The target is the large ribosomal RNA subunit accumulation protein YceD, from Pseudomonadota.

Target sequence: MAQSLPESIDLNAAVRNRWQLTGQIKLSDLQRMPHELLHSEDALIEYDIQFQTSQAVLGEAVIAVKGELELICQRSLEPFSYHIEKQSTVGFISDVEDEAKLPADVLATWVEDMLVDPKALVEDEILLLIPDYPNKAGAELDSKYLSNDSEGPESEDDNPFSVLKDLK

Starting minibinder sequence: EERRRRREERRRARERYREILEEMLLRYFKFFEVSYEVYKRTGDERYLRKMKNYYKRFEKILRRVGSRESLRLFRIMQRWLEEVEREQ

All structures and changes in binding described here are computed predictions, not laboratory measurements.

## Variant 1

Problem: What do F31V in helix 1 and E82L in helix 3 do to the starting binder?

Solution: Predicted binding is reduced. F31 rests against target I93, E99 and A108, whereas E82 has no stable contact. The variant cannot be placed reliably, so blaming the lost ring is only an inference. The starting design remains the template, meaning the best design so far.

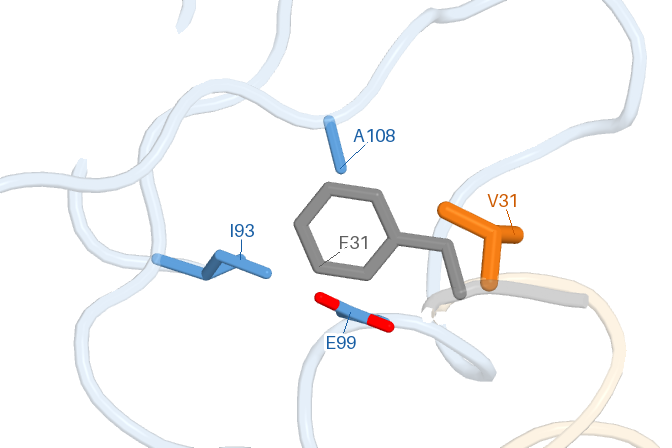
F31V near target I93, E99 and A108, with the old side chain gray, the new one orange and target residues blue. The close-ups each come from a single predicted structure, whose polar contacts are dashed; the text follows the consensus of the predictions, so the two can differ.

## Variant 2

Problem: How does the template respond to R10L and Y17L in helix 1?

Solution: It becomes a better predicted binder, and both substitutions are kept. Previously unengaged, position 10 now meets target L37, I72 and Q74. Position 17 trades target P34 and L127 for L37 and I130 as the pose shifts. The leucines plausibly suit this largely nonpolar patch, though neither can be credited alone.

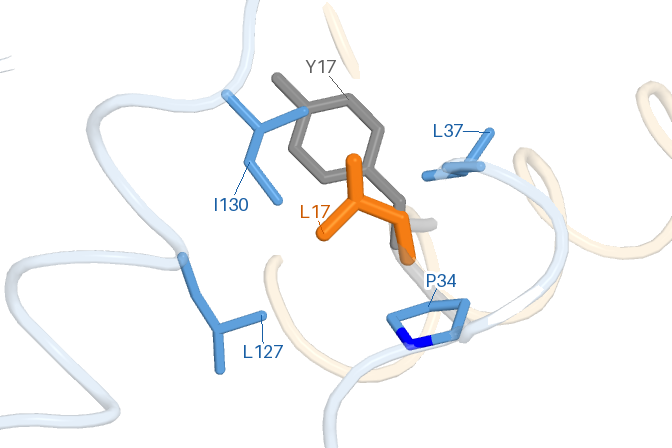
Y17L near target P34, L37, L127 and I130, with the old binder overlaid on the new pose.

## Variant 3

Problem: What follows from A13G in helix 1?

Solution: Predicted binding is essentially unchanged, and the template stays. Alanine's methyl group touches target L37, while glycine only grazes P34, E36 and L37. New contacts elsewhere, including binder L17 with target P34, may compensate.

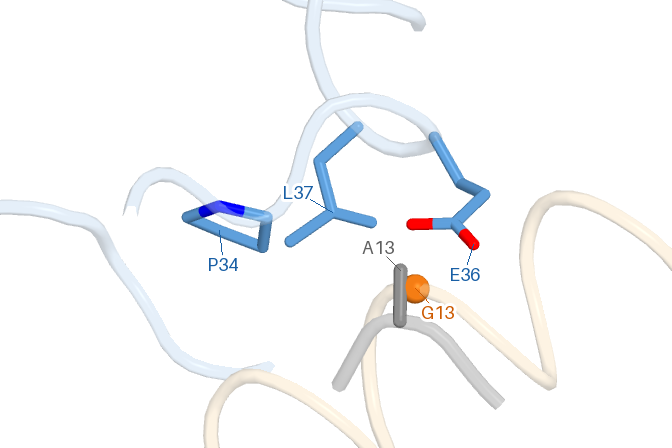
A13G beside target P34, E36 and L37.

## Variant 4

Problem: Does E59L in helix 2 alter predicted binding?

Solution: Not appreciably, so it is not adopted. Neither side chain holds a steady contact with the target, which probably explains why removing the charge matters little.

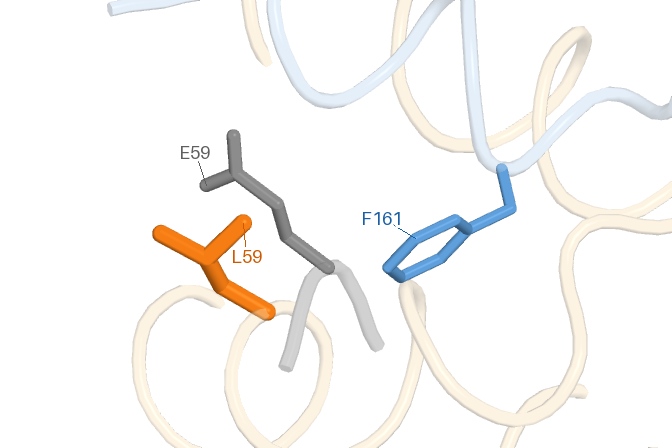
E59L with target F161.

## Variant 5

Problem: What is the effect of Y47H in helix 2?

Solution: Predicted binding is improved, and H47 joins the template. Both rings lie against target A100, and binder K50 loses a hydrogen bond to the backbone of target P103. These contacts do not explain the gain.

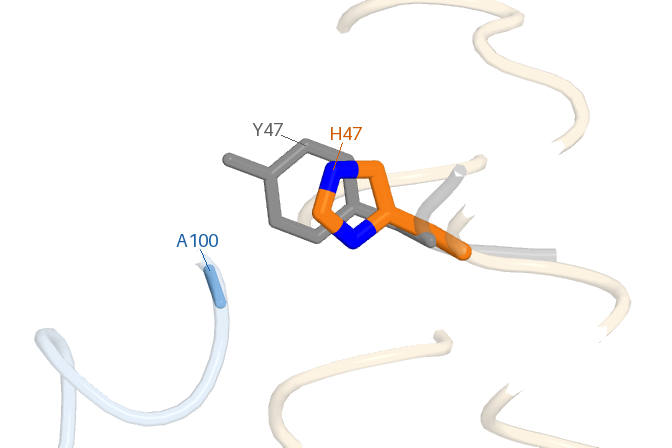
Y47H beside target A100.

## Variant 6

Problem: How does L10V in helix 1 fare?

Solution: The variant is a poorer predicted binder, so L10 stays. Leucine nestles against target L37, I72 and Q74, but valine merely brushes E36, L37 and Q74. Binder R7 also loses its hydrogen bonds to the target backbone. Valine, though also hydrophobic, seems too short for this patch.

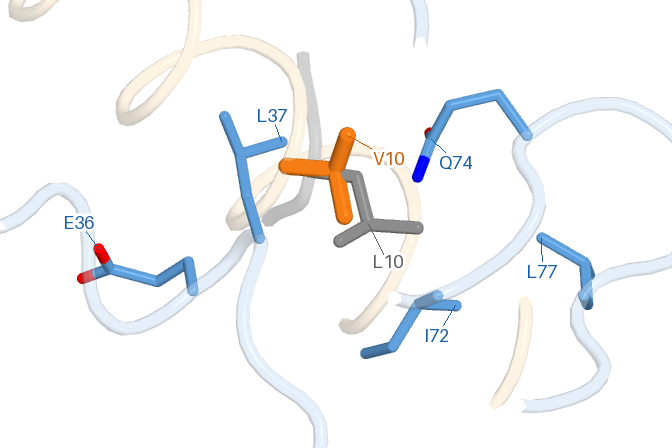
L10V among target E36, L37, I72, Q74 and L77.

## Variant 7

Problem: What happens when A13G and I20A in helix 1 accompany G66P in a loop?

Solution: Predicted binding is improved, and all three carry forward. I20 leans on target R32, whereas A20 hydrogen-bonds to it through the backbone and touches target L127. G13 makes only glancing contacts, and position 66 has no steady partner before or after. Since A13G alone was neutral, the smaller residue at 20 or a stiffer loop may contribute, but neither is isolated.

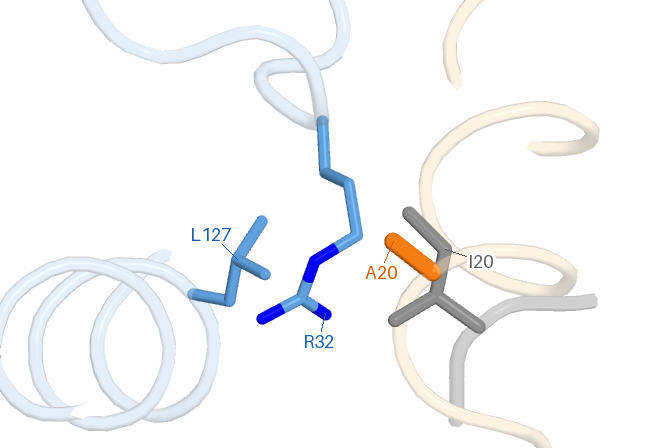
I20A with target R32 and L127.

## Variant 8

Problem: What do R46K and R64V in helix 2 change?

Solution: They give a better predicted binder, which becomes the template. R46 skims target A104, while K46 hydrogen-bonds to the backbone of target A100. V64 gives up arginine's packing and hydrogen bond with target L128 but still touches D132. The new bond may outweigh that loss, although either substitution could be responsible.

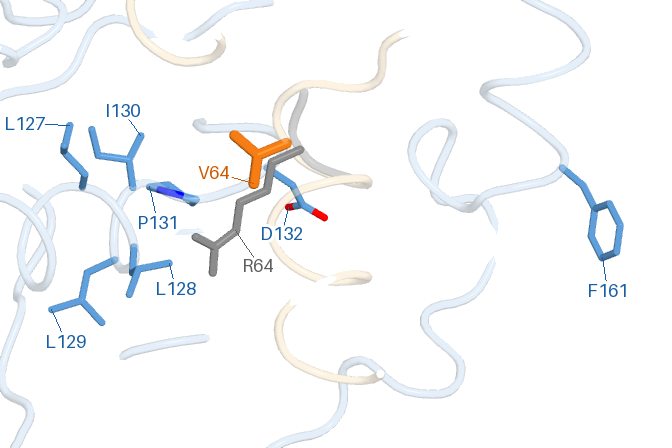
R64V near target L127 through D132 and F161.

## Variant 9

Problem: How does the charge reversal R49E in helix 2 play out?

Solution: Predicted binding is about the same, and the template keeps R49. Both side chains rest on target A104, an uncharged residue that presumably favors neither charge.

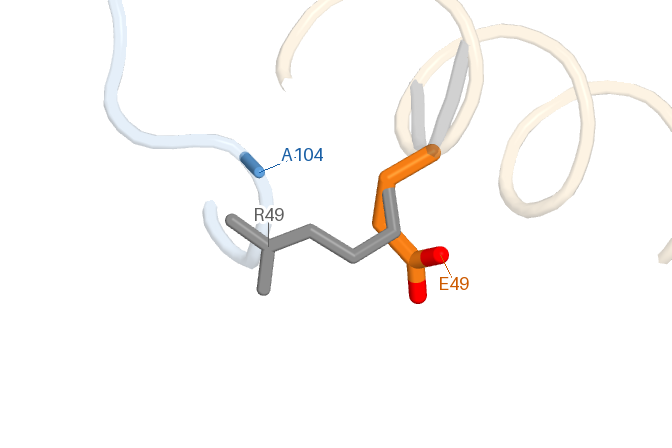
R49E beside target A104, with the old binder overlaid on the new pose.

## Variant 10

Problem: What does H47W in helix 2 do?

Solution: Predicted binding is greatly reduced, so H47 stays. Tryptophan keeps the contact with target A100 and adds E99. Meanwhile, binder K50 loses its hydrogen bond to the backbone of target E99 and gains bonds to P103 and V106. With histidine outperforming both tyrosine and tryptophan, the site appears to favor a compact ring.

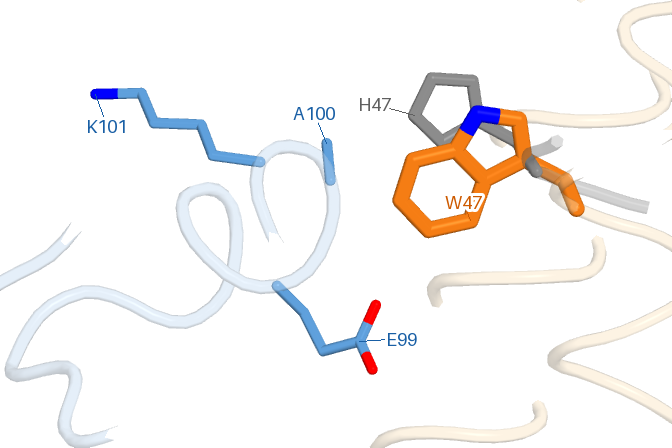
H47W near target E99, A100 and K101.

## Variant 11

Problem: How do K30M and F31I in helix 1 compare with the template?

Solution: This is a far poorer predicted binder, and both are dropped. Position 30 moves from target V96 to W110. I31 retains target E99 and W110 but loses phenylalanine's contacts with I93, V96 and A108. Together with variant 1, this suggests that a broad aromatic ring matters here, though neither variant changes F31 alone.

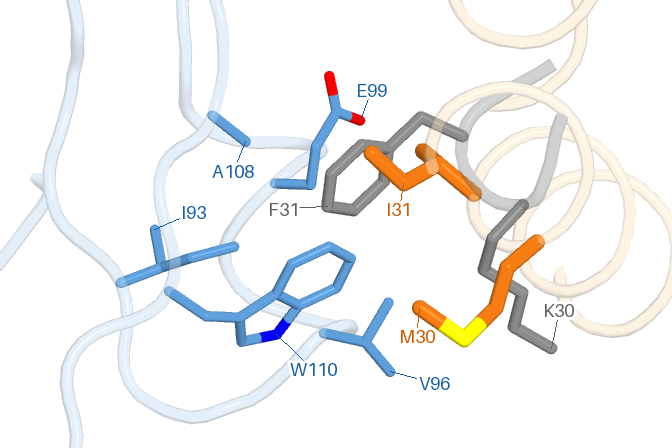
F31I and K30M with target I93, V96, E99, A108 and W110.

## Variant 12

Problem: What results from L17V in helix 1 with L71W in helix 3?

Solution: Predicted binding is sharply reduced, and the template stands. L17 touches target P34, L37 and I130, and L71 touches target L164 and L167. The pose shifts, and neither replacement keeps a stable contact. Valine may be too short, tryptophan too bulky, or both.

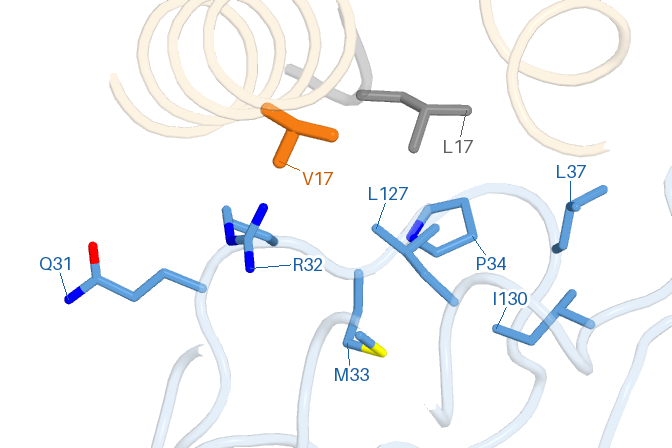
L17V near target Q31 through P34, L37, L127 and I130.

## Variant 13

Problem: Does M24I in helix 1 make a difference?

Solution: Yes, predicted binding is improved, and I24 enters the template. Both residues contact target D124 and L128, but binder L21 now reaches target L128, and binder R63 reaches target L164. The less flexible, branched isoleucine may help seat the helices.

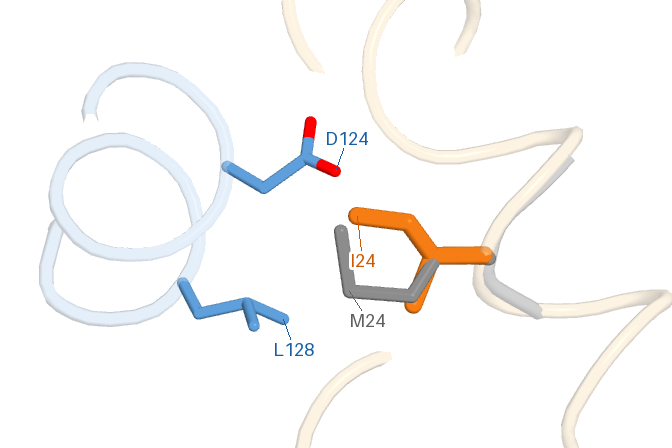
M24I against target D124 and L128.

## Variant 14

Problem: What comes of pairing S35A in helix 1 with R49E in helix 2?

Solution: Predicted binding is effectively unchanged, and neither is kept. Position 35 loses a faint contact with target E99, and position 49 only skims target A104 with either residue. Both appear peripheral.

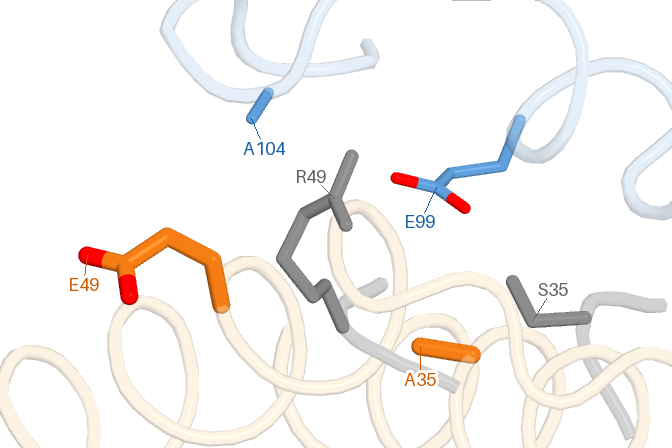
R49E and S35A with target E99 and A104.

## Variant 15

Problem: How do I24L and E37K in helix 1 fare with N53Q in helix 2?

Solution: The variant is a comparable predicted binder, so the template is retained. L24 preserves the contacts with target D124 and L128, and binder position 37 stays unengaged. N53's hydrogen bond to the backbone of target A104 gives way to Q53 packing against L107. Gains and losses here and elsewhere may cancel.

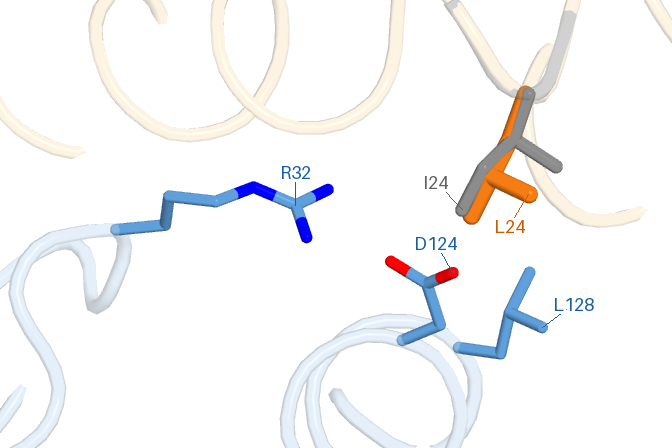
I24L near target R32, D124 and L128.

## What the target favors

The best design is variant 13, a far better predicted binder than the start. It carries R10L, A13G, Y17L, I20A, M24I, R46K, Y47H, R64V and G66P.

Final sequence: EERRRRREELRRGRERLREALEEILLRYFKFFEVSYEVYKRTGDEKHLRKMKNYYKRFEKILRVVPSRESLRLFRIMQRWLEEVEREQ

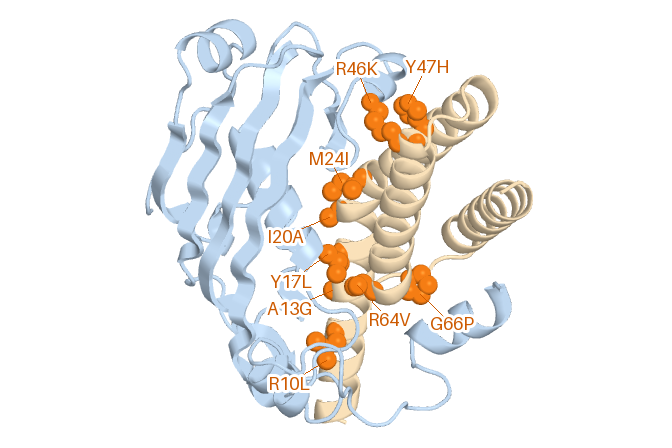
The final complex, with the target pale blue, the binder pale orange and side chains that differ from the start as orange spheres.

The predictions favor a hydrophobic face on binder helix 1: leucines at 10 and 17 around target L37, isoleucine or perhaps leucine at 24 against target D124 and L128, and phenylalanine at 31 across target I93, V96, A108 and W110. A small residue is accommodated at 20.

On helix 2, they favor a compact histidine at 47 against target A100. It is flanked by binder K46 and K50, which hydrogen-bond to the target backbone, with K50 also forming a salt bridge to target E99. The preferences at 17, 20, 31 and 46 rest on combined substitutions and are less certain, and K50 is never varied.

The predictions argue against shortening L10 or placing tryptophan at 47, and more tentatively against removing the ring of F31, shortening L17 or enlarging L71. Changing the charge at peripheral binder positions such as 49 and 59 is expected to achieve little.